# Side-chain preferences at a nanobody interface with Immunity protein 50

An exposed isoleucine sits on a strand of Immunity protein 50, amid a hydrophobic patch of alanines and leucines bordered by acidic residues. This surface is the modelled site for a 120-residue nanobody.

Target sequence: MRITLTALHSDPSSALWVDFRCAFGEGRGQWLGAPPQVAQEHEVELSLEDEFRWQHNLWASAGPEPQMTRDKDGLHITGQLLQVDEDGGAALAIGASIILLSVQGCTRPLPGFISLLARQVSLQPLAL

Starting nanobody: QVQLQESGGGLVQPGGSLRLSCAASGSISNILATGWYRQAPGKQREQVATILNNDTTFYADSVKGRFTISRDNAKNTVYLQMNSLKPEDTAVYYCNAFYLNPSRRFGKSWGQGTQVTVSS

Modelled complex:
């Protein structure tokens, strides 16, 4: 996922959090790379470490446009859930980006459009 | 356990065309997405085109209308047709696949890349 950093937030616990914009809107997550600067563009892997439960923090959406927003509750994402395996491992497509999820209780036919609320968000920049 | 091999790169004049191929082999029982990325010297790798298992496609704005991604499931191959090539399209092009392997784990693979050079 291509992002542009819009703000940096340092925590006394040494966690670095970033605000960013992307093609789908805006987000916030923990930065796992070398310290960046505001306005830098990065290709990142977005990770959601939350346990997602159907109808709790992950639910059906009318779709079809990928969306990303942030608010006081966390990161809201609309995308296409491609597959859920027997162990609850799942693949979510947000445009061209694929995100791995842990999902419990999803019984809808797939692929299907979903929305979720994530609170354990991290960004791993691709280094080449 | 998916291996990807790119081919079809080369030297071309501005306005020319190339077709890149990404052949998948190994444990390919469920490829969910295949994409093309590119990296120019001194720049970060960027998404170019992606095709999902339901044939939904996504393009970077810089290539929309010029590039077309397609899939041949019989050959386990994804193509990138690149038309109206510009000097700014010069890069190493990588394919990437996201897949479910037989051990019920998601996997990701990158190819080794193919050079595309557009020069007058």
């Amino acid at each position: 996922m291509r992002i542009t950093l819009t703000a940096l937030h340092s925590d006394p616990s040494s966690a670095l959090w970033v605000d960013f914009r992307c093609a789908f809107g805006e987000g916030r997550g923990q930065w796992l790379g070398a310290p960046p600067q505001v306005a830098q563009e990065h290709e990142v892997e977005l990770s959601l470490e939350d346990e997602f439960r159907w109808q709790h923090n992950l639910w059906a959406s009318a779709g079809p446009e990928p969306q990303m927003t942030r608010d006081k509750d966390g990161l809201h994402i609309t995308g296409q859930l491609l597959q859920v395996d027997e162990d609850g491992g799942a693949a979510l497509a947000i445009g061209a980006s694929i995100i791995l999820l842990s999902v419990q209780g999803c019984t809808r036919p797939l692929p299907g459009f979903i929305s979720l609320l994530a609170r354990q968000v991290s960004l791993q920049p691709l280094a080449l | 356990q998916v291996q990807l091999q790119e081919s079809g790169g080369g030297l071309v004049q501005p306005g020319g065309s190339l077709r890149l191929s990404c052949a998948a082999s190994g444990s390919i029982s469920n490829i969910l997405a295949t994409g093309w990325y590119r990296q120019a010297p001194g720049k970060q790798r960027e998404q170019v085109a992606t095709i999902l298992n339901n044939d939904t496609t996504f393009y970077a704005d810089s290539v929309k209308g010029r590039f077309t991604i397609s899939r041949d499931n019989a050959k386990n191959t994804v193509y990138l047709q690149m038309n109206s090539l510009k000097p700014e399209d010069t890069a190493v092009y990588y394919c990437n696949a996201f897949y479910l392997n037989p051990s019920r784990r998601f996997g990701k693979s990158w190819g080794q890349g193919t050079q595309v050079t557009v020069s007058s």

The isoleucine, target I98, initially meets binder A33 and F98. CDR2 covers target A93, G95 and A96, while K108 in CDR3 pairs with target E45. All structures and effects are computed, not measured, with each effect resting on a score for the predicted interface. Each variant is built from and compared with the template, the best design up to that point.

## 1. F106I

The CDR3 mutation F106I is predicted to boost binding greatly. The phenylalanine rests on target L100, whereas the isoleucine lies against target Q83, D85, A90 and A91 and makes a backbone hydrogen bond to D85. Neighbouring binder R105 gains a salt bridge with target D87. The smaller, branched side chain probably lets the loop settle over the two alanines, within reach of the acidic edge. This variant becomes the template.

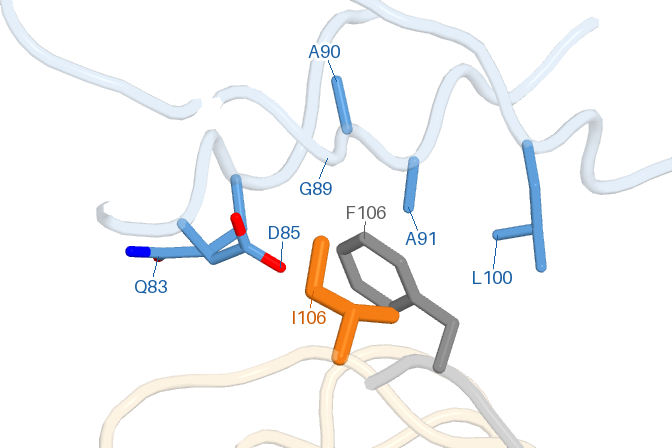
F106I, with the old side chain in gray, the new one in orange, and target Q83, D85, G89, A90, A91 and L100 in blue. Each close-up shows one of several predicted models, with close polar atoms joined by dashes; the text goes by what most predictions agree on, which may be fewer bonds.

## 2. A33F+L100Y

With A33F+L100Y, the nanobody is expected to be a much weaker binder. In the template, A33 in CDR1 contacts target I98, and binder L100 in CDR3 contacts target Q83. The variant cannot be placed reliably, so its contacts are unknown. Crowding by the larger rings is plausible, but neither mutation can be singled out.

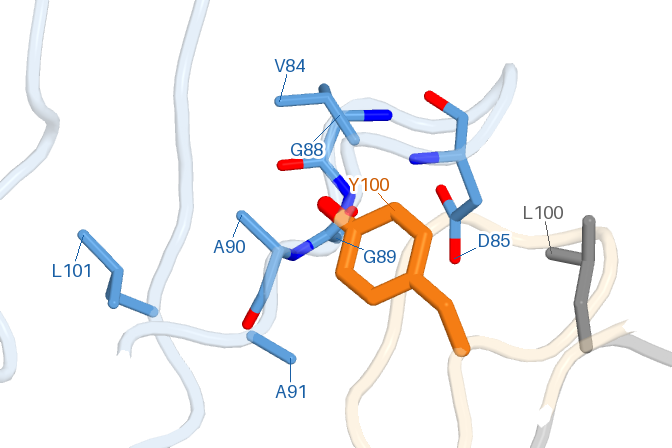
Binder L100Y, overlaid on the template's pose, near target V84, D85, A90, A91 and L101.

## 3. S103Q+R104F

S103Q+R104F in CDR3 is inferior by the score. Binder S103 only grazes target E86, and glutamine finds no lasting partner. At position 104, faint contacts with target Q83, D85 and E86 give way to a backbone hydrogen bond to target S102, while framework Y37 reaches target L126. Removing a positive charge near the acidic loop is one possible cost, but the contacts offer no clear explanation.

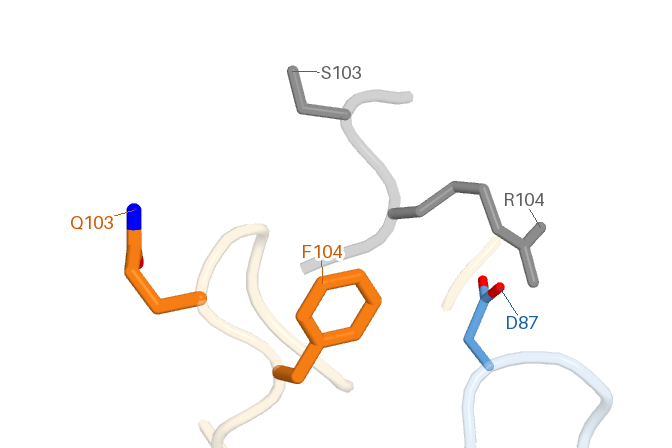
S103Q+R104F near target D87, with the template overlaid on the variant's pose.

## 4. L52I+K108H

L52I+K108H is predicted to diminish binding sharply. In CDR2, residue 52 keeps target L82 but loses A93. In CDR3, histidine merely brushes target E45 and L126, and the salt bridge disappears. The nanobody shifts, losing the hydrogen bond from its N54 to target Q80 and the packing of I106 against target D85. Histidine, shorter and mostly neutral, probably replaces lysine poorly, although either mutation may contribute.

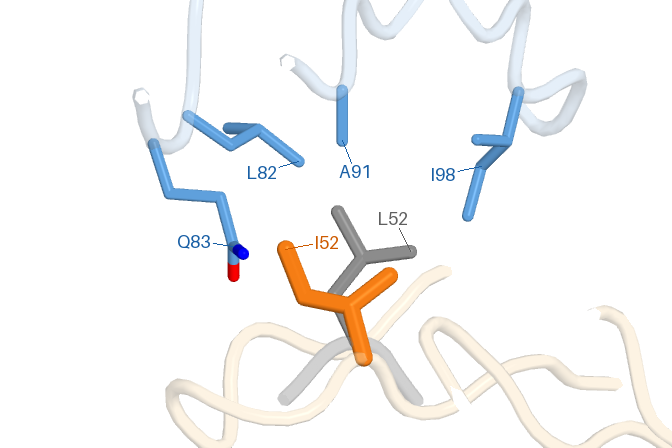
L52I among target L82, Q83, A91 and I98, with the template overlaid on the variant's pose.

## 5. S103F

S103F leaves predicted binding essentially unchanged. The serine's marginal contact with target E86 goes, and the ring forms no stable replacement. A hydrophobic side chain presumably gains nothing without a surface to cover, and the template keeps serine.

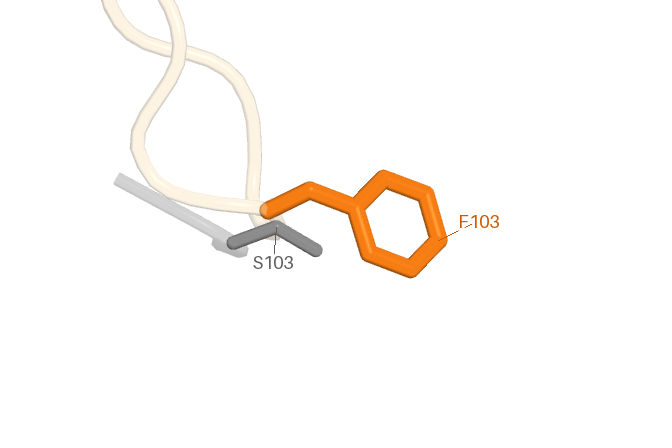
S103F in CDR3, with no target residue near enough to draw.

## 6. L32G+L52F

L32G+L52F yields what is expected to be a weaker binder. Glycine in CDR1 surrenders most of the contact with target Q83, while F52 loses target A93 and spreads across L82, Q83, A91 and I98. The nanobody moves: its A33 leaves target I98, and its Q47 and T50 leave target A96. New contacts, including binder T50 with target I98, apparently fail to compensate.

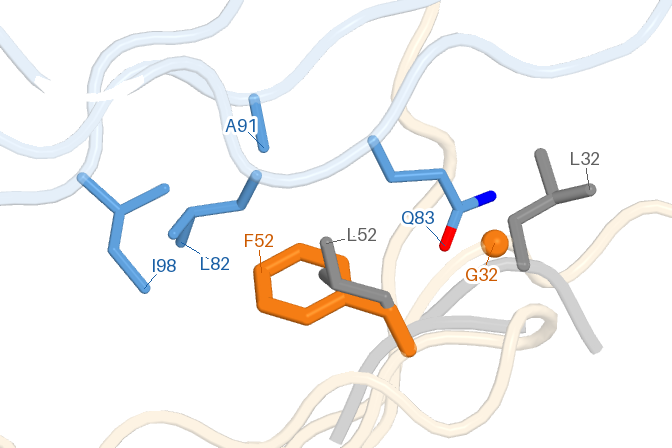
L32G+L52F beside target L82, Q83, A91 and I98, with the template overlaid on the variant's pose.

## 7. R104K

By the score, R104K is level with the template. Lysine lies against target E86, which arginine only skims, and framework Q44 gains a hydrogen bond to target H42. The preserved charge may explain why so little changes. The mutation is not retained.

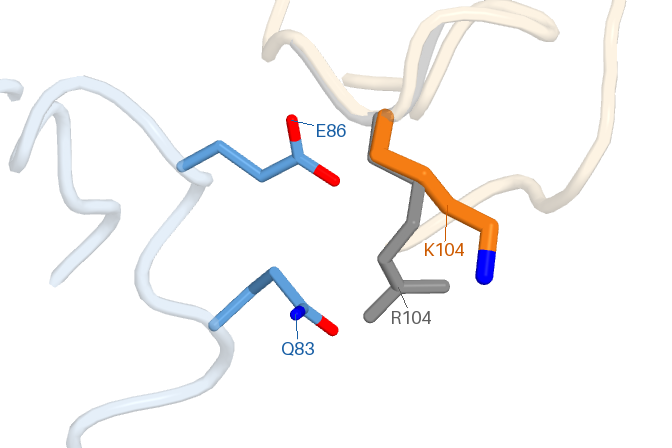
R104K beside target Q83 and E86.

## 8. L52A

L52A is predicted to diminish binding. Alanine still touches target L82 but no longer reaches A93, and a new hydrogen bond from framework Q44 to the backbone of target L126 does not offset the loss. This single mutation suggests that leucine's length helps it span the hydrophobic patch.

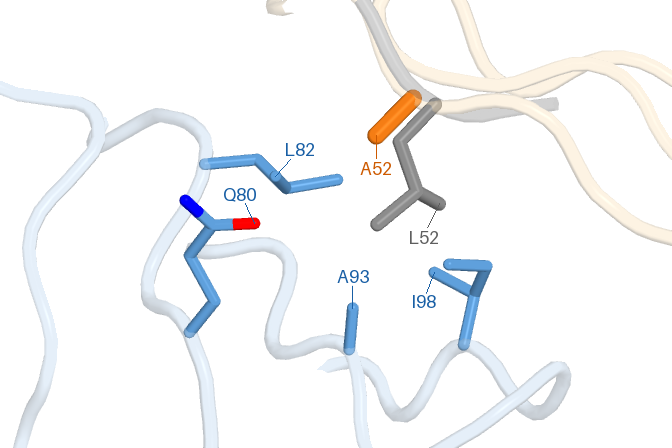
L52A with target Q80, L82, A93 and I98.

## 9. F58Y+L100I

F58Y+L100I makes no appreciable difference to predicted binding. In CDR2, Y58 keeps target A96 but loses G95, while binder I100 meets target Q83 as leucine does. These conservative changes seem tolerated together, but neither is carried forward.

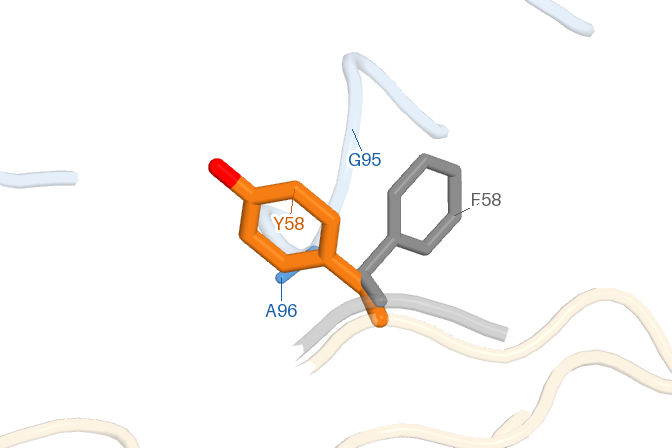
F58Y next to target G95 and A96.

## 10. R104K+I106R

The R104K+I106R variant is far inferior by the score. R106 abandons the isoleucine's site for target L48, E49, L100 and L101, forming a salt bridge with E49, while K104 pairs with target D87. The nanobody is displaced, separating its L32, A33 and Q47 from target Q83, I98 and A96, respectively. Since R104K alone is neutral, I106R is the likely cause: a long, charged side chain seems ill suited to the alanine surface.

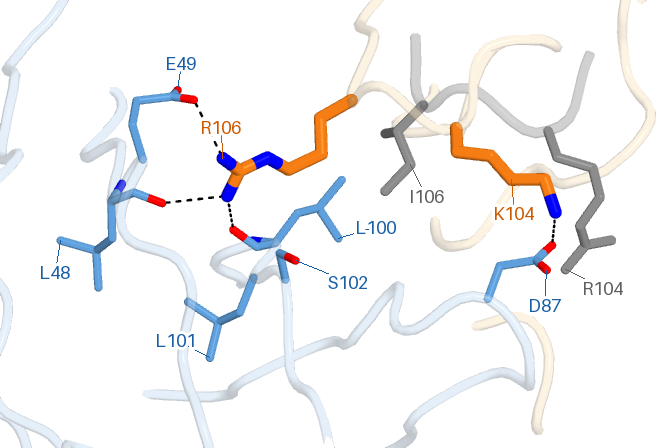
R104K+I106R with target L48, E49, D87, L100 and L101, the template overlaid on the variant's pose.

## 11. S103K

With S103K, the nanobody is expected to bind about as well as the template. Lysine, like serine, scarcely reaches target E86, and no salt bridge forms. Position 103 appears too remote to exploit the acidic loop, and serine stays.

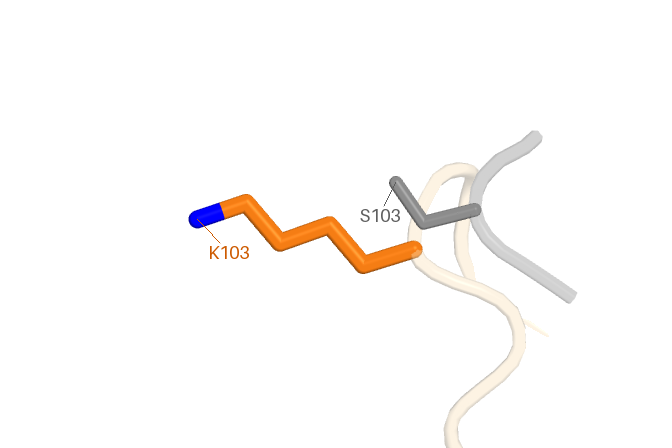
S103K, with no target residue within drawing distance.

## 12. F98Y

F98Y in CDR3 is predicted to boost binding. Both rings rest on target I98 and L100, so the contacts do not explain the gain. Tyrosine adds a hydroxyl that might suit the polar rim near target E45, although no new hydrogen bond is evident. F98Y joins F106I in the template.

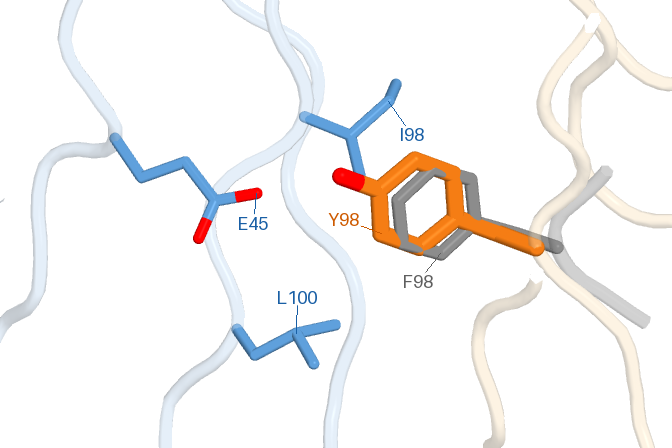
F98Y with target E45, I98 and L100.

## 13. P102T+R104N

P102T+R104N is superior by the score. Neither residue at binder position 102 holds a target contact. R104, which in the current template forms a salt bridge with target E86, gives way to an asparagine bonded to E86 backbone to backbone. Framework R45 also gains a backbone hydrogen bond to target R2. Replacing proline may free CDR3 to align its main chain, but the two contributions cannot be separated. Both mutations enter the template.

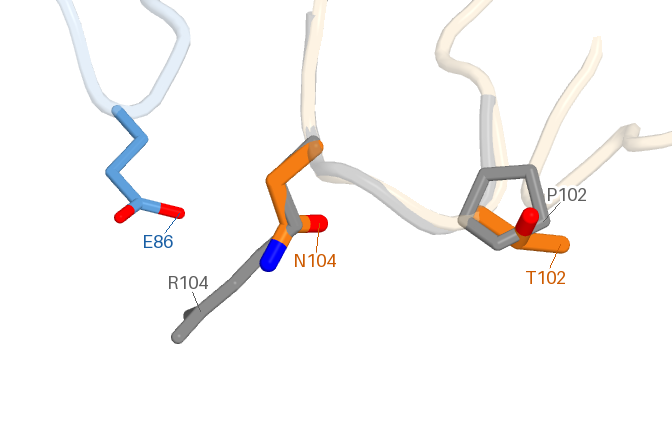
P102T+R104N beside target E86.

## 14. N30K+L32I

Predicted binding holds steady with N30K+L32I in CDR1. Unlike the asparagine, which has no regular partner, K30 hydrogen-bonds to target Q83. I32 keeps target Q83 and adds L82. These extra contacts bring no evident benefit, and the template stands.

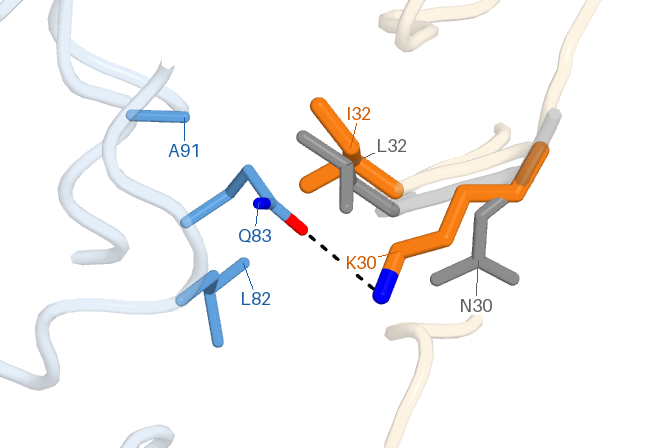
N30K+L32I with target L82, Q83 and A91.

## 15. N30K

N30K alone is comparable to the template by the score. Lysine again gains the hydrogen bond to target Q83, while the bond between binder R45 and target R2 is lost. The two may cancel, or an exposed hydrogen bond may add little in competition with water. The mutation is not kept.

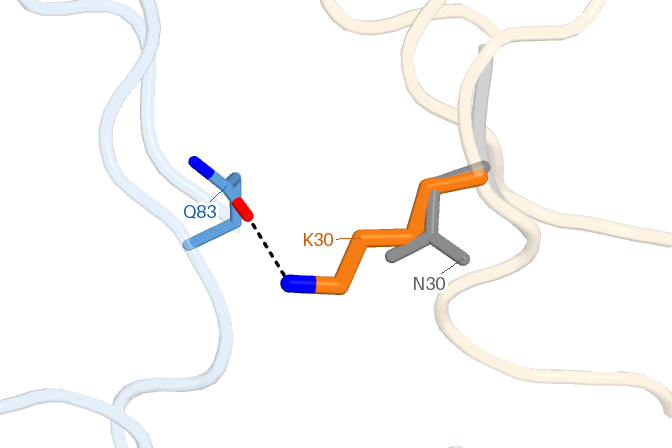
N30K beside target Q83.

## What the target favors

The best design carries F98Y+P102T+R104N+F106I. Its interface is confidently modelled, and it is expected to be a much stronger binder than the starting nanobody.

Final sequence: QVQLQESGGGLVQPGGSLRLSCAASGSISNILATGWYRQAPGKQREQVATILNNDTTFYADSVKGRFTISRDNAKNTVYLQMNSLKPEDTAVYYCNAYYLNTSNRIGKSWGQGTQVTVSS

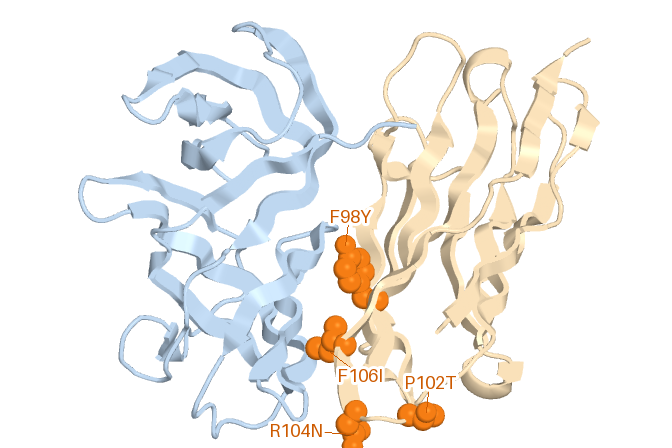
The final complex, with the target in pale blue, the binder in pale orange and the mutated side chains as orange spheres.

The predictions favor a compact, branched hydrophobic residue at binder position 106, against target Q83, D85 and A90, where isoleucine gives the one large gain. They prefer tyrosine to phenylalanine at binder 98, over target I98 and L100, and leucine at binder 52, spanning target L82 and A93. Binder L32, A33, F58 and L100 complete the packing, with conservative changes apparently tolerated at 32, 58 and 100.

Along the acidic border, the favored design pairs binder K108 with target E45 and R105 with target D87. Its CDR3, carrying T102 and N104 together, makes backbone hydrogen bonds with target D85 and E86. Binder positions 30 and 103 offer little predicted gain.

The predictions disfavor arginine at binder 106 and truncation at 52. Evidence from paired mutations also cautions against bulky rings at binder 33 and 100, glycine at 32 with phenylalanine at 52, glutamine at 103 with phenylalanine at 104, and isoleucine at 52 with histidine at 108. Every variant that shifts the nanobody fares worse, even with new contacts, so the predictions favor refining CDR3 while keeping the hydrophobic patch covered.